Side-chain swaps in a nanobody against a LysR family regulator

A tryptophan on one helix was the most distinctive residue of this site, a large aromatic ring among mostly charged and polar neighbours. The site spanned helices and a loop of the target, a LysR family transcriptional regulator from Bacteroidota, and the binder was a 123-residue nanobody. Structures and outcomes were computed, not measured, with each change in binding reflecting how a structure prediction model scored the mutant's interface.

Target sequence: MGSKLLSEEIKFNYKIWLSTADDKGILGDGKWQILKAIEEHGSLVAATKALGITYRRTWGDLKKIEEMVGFAILDKERGGKDGGKSSLTPEGKRLVEAFDQFHIKMDQHMEAAFIEFRRMVNTRK

Starting nanobody: QVQLQESGGGLVQAGSSLRLACAATGSTSGIDTMGWYRQAPGKQRGMVAIISKRGAIDYADSVKGRFTISRDNAKNTVYLQMNSLKPEDTATYYCHAVDYRLRGGGLIRTHYWGQGTQVTVSS

Here is the predicted structure of the unmutated complex.
């Protein structure tokens, strides 16, 4: 029965990211997943392997983020042949935890807003 | 696909406790957030408590201090310990889960709902 403009099979999506005041992106959903993987797997090397992404590019991206936020996210780690045994700093862990909370709050509110949006579109005049 | 199975509802007297459980089965590897919503007759479904895979938690103000959400990631099971129950807690309680997948630089969110379990608190 197709009497409504937006069917219940339609869902919405959104992205969340932090940027500088002049709109340079800092940290978003993709990097949040990478940082979570570092904490889960214990190192950047392990995280990039688990996610199927390149270590070199990811390391570079994270270093740029560190420059923009003004604190280290990855602990210095040398030794070993891979050189990629970095884990999160205390500040990096705090950032990930804060972003976890931000996402859980935002997801709840965005879902409620979409329910109202669908209702408004589907309401007859 | 993901299936959610609730258990632990029932009829209790005010001041009593109940513990709800919800197990997720199926393609559960992408599930991040799990939680509980409730709906009383004539009211909108509302959040009660949610918990992420990493342990981020949020509660509705009306249940803070009385309800505790917890999660066993190995079993893909979320629990809601409900203490000091009041008649206004009477509702159908629904388990909820969200699967996160990264696609095109953003997260695709898929929501799953359980069938609901009745909690009735008599005065």
């Amino acid at each position: 029965m197709g009497s409504k403009l937006l069917s219940e099979e339609i869902k919405f999506n959104y992205k969340i990211w932090l940027s500088t005041a002049d709109d340079k992106g800092i940290l978003g959903d993709g990097k949040w997943q990478i940082l979570k993987a570092i904490e889960e797997h214990g190192s950047l090397v392990a995280a990039t392997k688990a996610l199927g992404i390149t270590y070199r590019r990811t390391w570079g991206d994270l270093k740029k983020i560190e420059e923009m936020v003004g604190f280290a996210i990855l602990d210095k780690e040398r030794g070993g042949k891979d050189g990629g045994k970095s884990s999160l700093t205390p500040e990096g862990k705090r950032l990930v935890e804060a972003f976890d909370q931000f996402h859980i709050k935002m997801d709840q509110h965005m879902e409620a807003a979409f329910i109202e949006f669908r209702r408004m579109v589907n309401t007859r005049k | 696909q993901v299936q959610l199975q609730e258990s632990g509802g029932g009829l209790v007297q005010a001041g009593s406790s109940l513990r709800l459980a919800c197990a997720a089965t199926g393609s559960t590897s992408g599930i991040d957030t799990m939680g509980w919503y409730r709906q009383a007759p004539g009211k909108q479904r509302g959040m009660v408590a949610i918990i992420s895979k990493r342990g981020a938690i949020d509660y509705a103000d009306s249940v803070k201090g009385r309800f505790t959400i917890s999660r066993d990631n190995a079993k893909n099971t979320v629990y809601l310990q409900m203490n000091s129950l009041k008649p206004e807690d009477t509702a159908t309680y629904y388990c909820h889960a969200v699967d996160y997948r990264l696609r095109g630089g953003g997260l695709i969110r898929t929501h799953y709902w359980g069938q609901g379990t009745q909690v009735t608190v008599s005065s």

Residues were numbered sequentially along each chain, not by an antibody scheme. At the start, the binder's CDR2 lay against the target helix bearing Asp100 and Ile104, while CDR3 covered target Trp32 and reached the loop around Tyr14. A script chose the swaps and made each mutant from the current lead, the best binder up to that point.

1. Y100W enlarged a CDR3 tyrosine that rested against target Trp32 and hydrogen-bonded to target Asp107. Predicted affinity decreased, and the starting design remained the current lead. The new ring touched target Trp32 and His103 but made no bond to Asp107, suggesting that the tyrosine hydroxyl was worth more than extra aromatic surface.

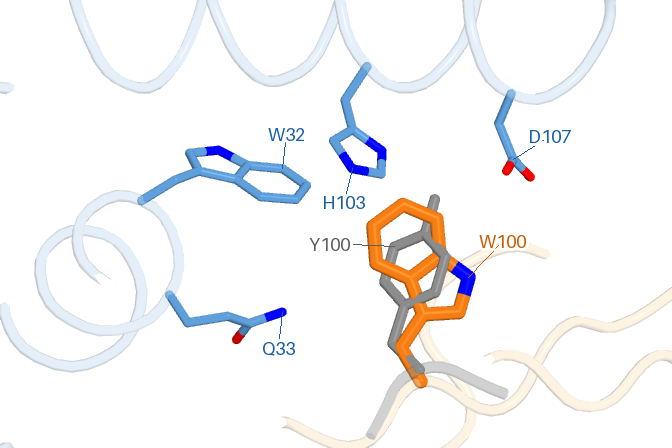
Y100W is shown with the old side chain in gray, the new one in orange, and target Trp32, Gln33, His103 and Asp107 in blue. In every panel, a dashed line is a polar contact in that particular model; the text goes by what most predictions agree on, which may be fewer bonds.

2. I50V shortened a CDR2 residue lying against target Ile104. R109W replaced a CDR3 arginine that formed a salt bridge with target Asp107 and hydrogen bonds with target Lys11 and Tyr14. The modelled interface deteriorated sharply, and neither swap was kept. The binder could not be placed reliably. Losing the arginine's polar network was a plausible cause, although the valine may have contributed.

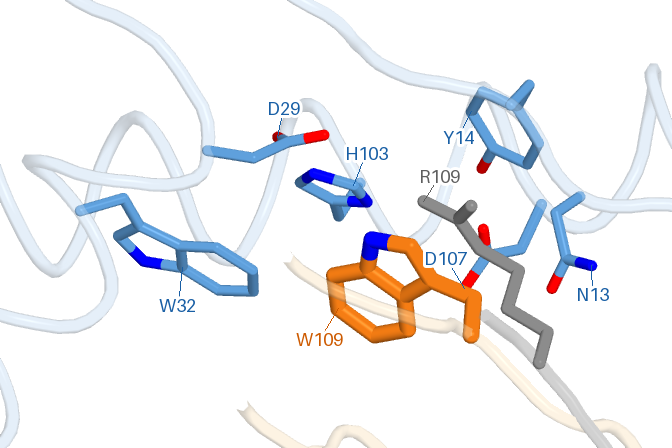
R109W is shown among target Asn13, Tyr14, Trp32, His103 and Asp107.

3. G105R and L107I altered CDR3, where the glycine grazed target Lys15, Asp29 and Gly30, and the leucine sat against target Asp29, Trp32 and Gln33. The mutant was about level by the score, so the current lead stood. Isoleucine kept the leucine's partners, apparently serving as a similar hydrophobic filler. Binder Arg105 gained a backbone hydrogen bond to target Gly30, with no evident net benefit.

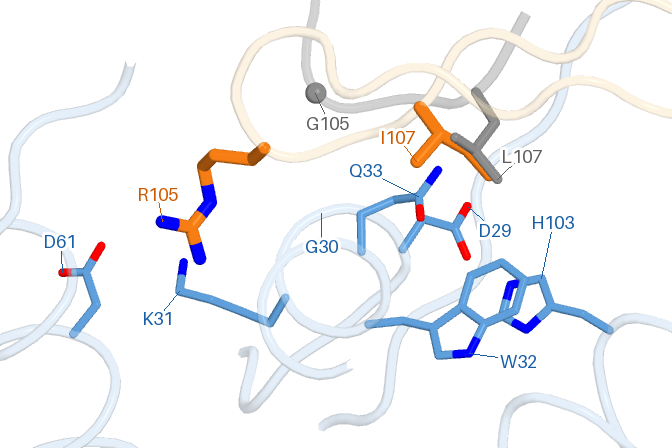
L107I and G105R appear beside target Asp29, Gly30, Trp32 and Gln33.

4. T33D changed a CDR1 threonine that brushed target Ile104, and D58L removed a CDR2 salt bridge to target Lys105. Predicted affinity hardly moved, and the pair was dropped. Binder Leu58 lay against target Ile104 and Lys105, while binder Asp33 came close to the likewise negative target Asp107. Better packing and charge repulsion may have cancelled out.

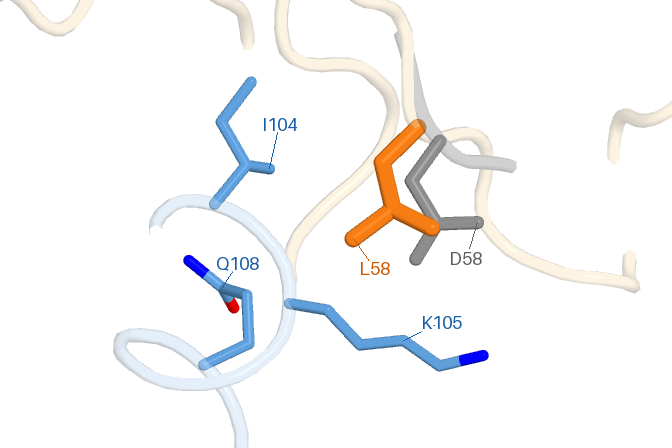
D58L is drawn with target Ile104, Lys105 and Gln108.

5. G106S replaced a CDR3 glycine in faint contact with target Lys15 and Asp29, while L107K replaced the leucine against target Asp29, Trp32 and Gln33. This mutant was far inferior by the score and was discarded. No dependable pose emerged. A charge may have been costly where leucine had covered the tryptophan, or serine may have disturbed the loop.

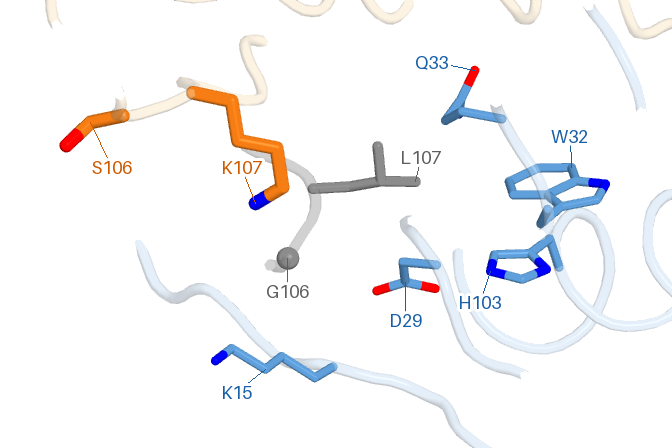
L107K and G106S are laid onto the current lead's pose near target Lys15, Asp29, Trp32 and Gln33.

6. Y100W and G105S changed the tyrosine that linked target Trp32 and Asp107, and a glycine at the edge of the contact. The modelled interface deteriorated, leaving the current lead in place. The new tryptophan met target Trp32 without bonding to Asp107, and the serine only skimmed target Lys15. As in mutant 1, the missing hydroxyl was the likely cost.

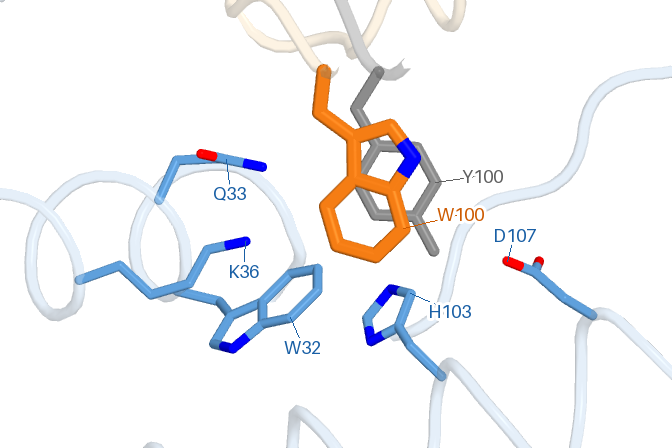
Y100W appears with target Trp32, Gln33, Lys36, His103 and Asp107.

7. I51K changed a CDR2 residue with no persistent target contact, and I108S a CDR3 residue that lightly touched target Lys11 and Asn13. Predicted affinity was essentially unchanged, and neither swap went forward. Binder Lys51 also made no lasting contact, while binder Ser108 hydrogen-bonded to target Lys11. Such a peripheral bond may have gained little over bonding to water.

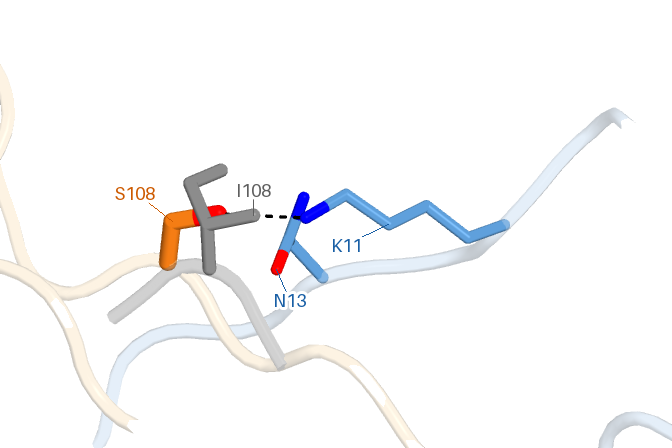
I108S is shown next to target Lys11 and Asn13.

8. D58L replaced the aspartate paired with target Lys105, and L102Y a CDR3 leucine resting on target Gly30. The modelled interface improved, and this mutant became the current lead. Binder Tyr102 spread across target Asp29, Gly30 and Gln33, binder Leu58 leaned on target Lys105, and binder Ile50 reached target Gln108. The broad ring plausibly covered the helix better, and leucine could suit the lysine's hydrocarbon stem, but neither swap was tested alone.

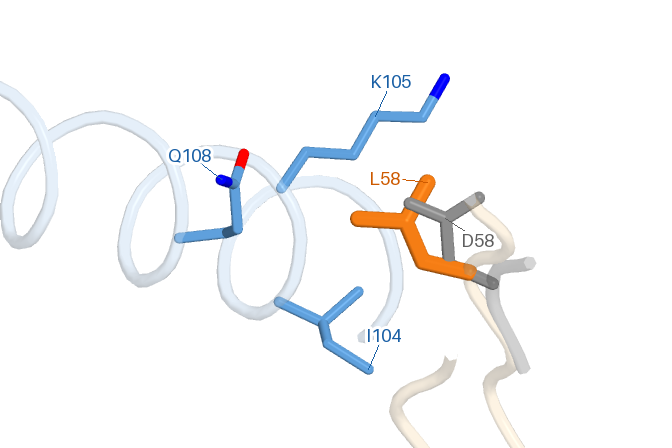
D58L appears alongside target Ile104, Lys105 and Gln108.

9. G105R changed the glycine that grazed target Lys15, and R109Y the arginine that engaged target Lys11, Tyr14 and Asp107. Predicted affinity decreased steeply, so both were dropped. The pose was too uncertain to assign contacts. Because G105R had been tolerated in mutant 3, suspicion fell mainly on the loss of binder Arg109.

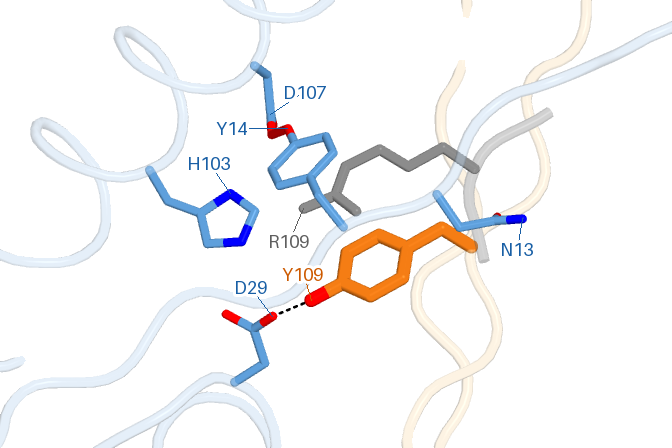
R109Y is drawn with target Asn13, Tyr14, His103 and Asp107.

10. G106Y and T110E changed CDR3 residues that only just reached target Lys15 and Lys11, respectively. The mutant was superior by the score and took over as the current lead. Binder Tyr106 settled against target Lys15, whereas binder Glu110 held no steady contact. Elsewhere, binder Tyr37 and Ser52 gained hydrogen bonds to target Gln108 and Asp100, while binder Arg54 lost its salt bridge to target Glu39 and binder Arg109 its backbone bond to target Lys11. A ring lying along the lysine offered a likely explanation, though the two swaps were not separated.

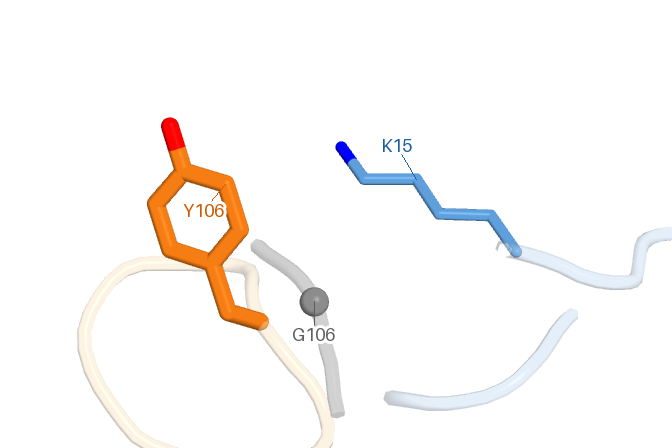
G106Y is shown with target Lys15.

11. R109Y replaced the arginine bonded to target Tyr14 and Asp107, and H111R a CDR3 histidine with no regular partner. The modelled interface deteriorated, and the current lead was retained. Binder Tyr109 touched target Asn13, Tyr14 and His103 but could not form the salt bridge to Asp107. New salt bridges joined binder Arg111 to target Glu111 and binder Glu110 to target Lys11. These apparently did not repay that loss and the reduced contact with target Ile104 and Gln108.

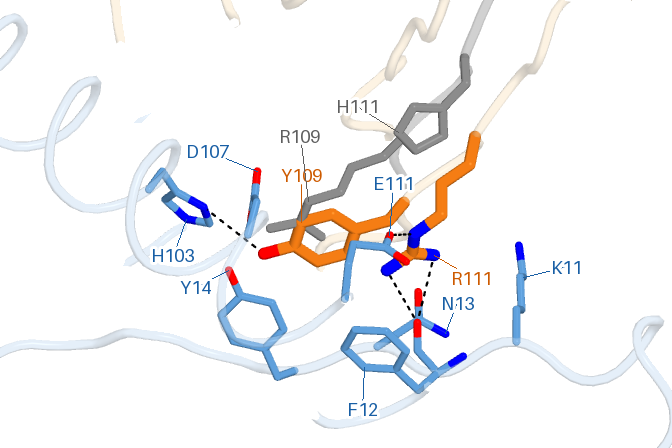
R109Y and H111R appear among target Phe12, Asn13, Tyr14, His103, Asp107 and Glu111.

12. G105R and R109Y were paired on the lead that now carried Tyr106, replacing the glycine near target Lys15 and the arginine on target Tyr14 and Asp107. A large decrease in predicted affinity followed, and the mutant was set aside. It yielded no trustworthy pose, suggesting that the contacts gained in mutant 10 could not stand in for the arginine's.

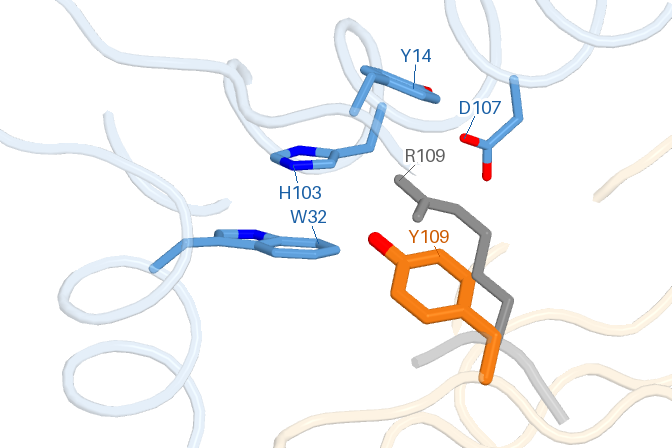
R109Y is laid onto the current lead's pose beside target Tyr14, Trp32, His103 and Asp107.

13. V98L enlarged a CDR3 valine without steady target contact, while R109Y removed the arginine spanning target Tyr14 and Asp107. By the score, the mutant was far inferior, and it was not kept. Binder Leu98 scarcely reached target Asp107. Binder Tyr109 lay against target Tyr14 and His103 and made backbone hydrogen bonds to Lys11 and Asn13, but hydrogen bonds to target Asp100 and Gln108 were lost elsewhere. Aromatic packing again seemed a poor substitute for a charge facing target Asp107.

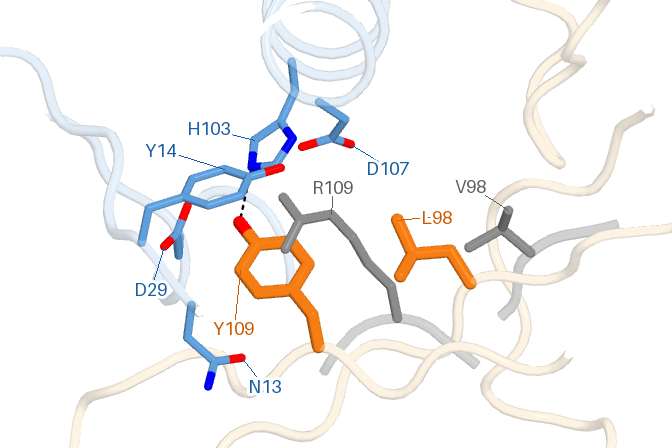
R109Y and V98L are shown with target Asn13, Tyr14, His103 and Asp107.

14. R54K changed a CDR2 arginine that lay along target Lys36 and formed a salt bridge with target Asp100. L107Q changed the leucine on target Asp29, Trp32 and Gln33. The modelled interface deteriorated severely, and the current lead stayed. No reliable placement was found. Together with mutants 3 and 5, this suggested that binder position 107 needed a nonpolar side chain, though losing the arginine's broad guanidinium group could also have mattered.

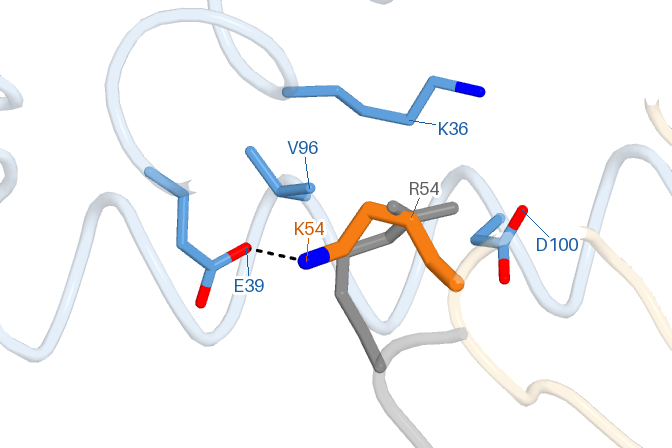
R54K is drawn among target Lys36, Glu39, Val96 and Asp100.

15. D32P replaced the CDR1 aspartate paired with target Lys36, and A56Q lengthened a CDR2 alanine tucked against target Asp100 and Gln101. Predicted affinity decreased greatly, and both swaps were discarded. Binder Pro32 made no lasting contact. Binder Gln56 bonded to the backbone of target Glu97, but other binder residues lost contacts with target Asp100, Ile104 and Gln108. The missing salt bridge, a constrained CDR1 or crowding by glutamine could each have been responsible.

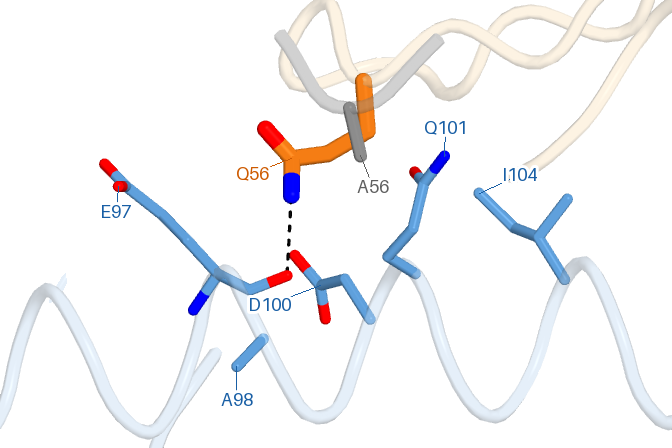
A56Q appears with target Glu97, Asp100, Gln101 and Ile104.

16. A56P alone changed the same alanine against target Asp100 and Gln101. Predicted affinity increased, making this mutant the current lead. Binder Pro56 rested on target Glu97 and Asp100. The gain belonged to this one swap, perhaps because the compact ring fitted the helix surface or stiffened the CDR2 turn.

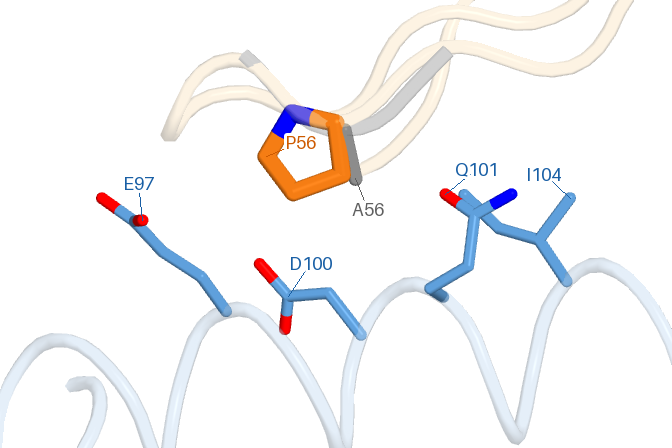
A56P is shown beside target Glu97, Asp100, Gln101 and Ile104.

17. I57V trimmed a CDR2 residue whose backbone bonded to target Gln101, and Y100H replaced the tyrosine contacting target Trp32, Gln33 and Asp107. The mutant was inferior by the score and was dropped. Valine preserved the backbone bond. Histidine stayed on target Trp32 and bonded to Lys36, but gave up the bonds to Gln33 and Asp107. As with tryptophan, losing the link to target Asp107 was the probable cost.

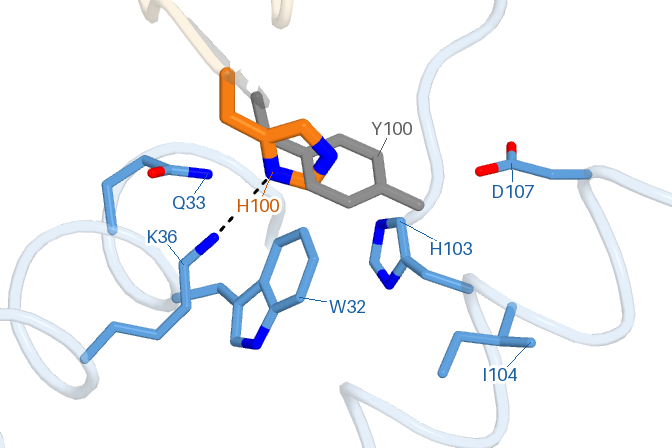
Y100H is drawn with target Trp32, Gln33, Lys36 and Asp107.

The best design overall was mutant 16, which carried A56P, D58L, L102Y, G106Y and T110E. It was far superior to the start by the score, and its interface was predicted with confidence.

Final nanobody: QVQLQESGGGLVQAGSSLRLACAATGSTSGIDTMGWYRQAPGKQRGMVAIISKRGPILYADSVKGRFTISRDNAKNTVYLQMNSLKPEDTATYYCHAVDYRYRGGYLIREHYWGQGTQVTVSS

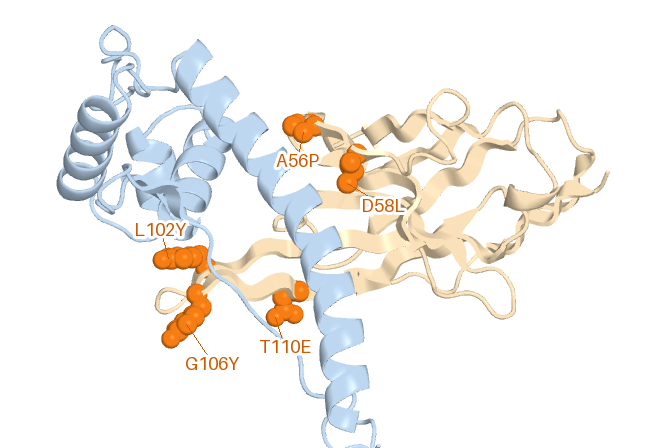
The whole final complex is shown with the target in pale blue, the binder in pale orange, and side chains that differ from the start as orange spheres.

The predictions favored a binder that met target Asp107 with both the charge of Arg109 and the hydroxyl of Tyr100, and that covered target Trp32 with that tyrosine and an aliphatic residue, leucine or isoleucine, at position 107. Around this core they favored tyrosines at binder positions 102 and 106, lying near target Gly30 and Lys15, although each arrived with a second swap. Along the helix bearing target Ile104, they favored a compact proline at binder position 56 and accommodated leucine at 58 beside Ile50. The best design also retained salt bridges from binder Asp32 to target Lys36 and from binder Arg54 to target Asp100, neither of which was tested alone.

The predictions disfavored aromatic replacements for binder Arg109 and tryptophan or histidine at binder position 100. On the evidence of paired swaps, polar side chains at binder position 107 and the combination of Pro32 with Gln56 were also best avoided. Extra polar contacts at the rim did not make up for losing those at the centre.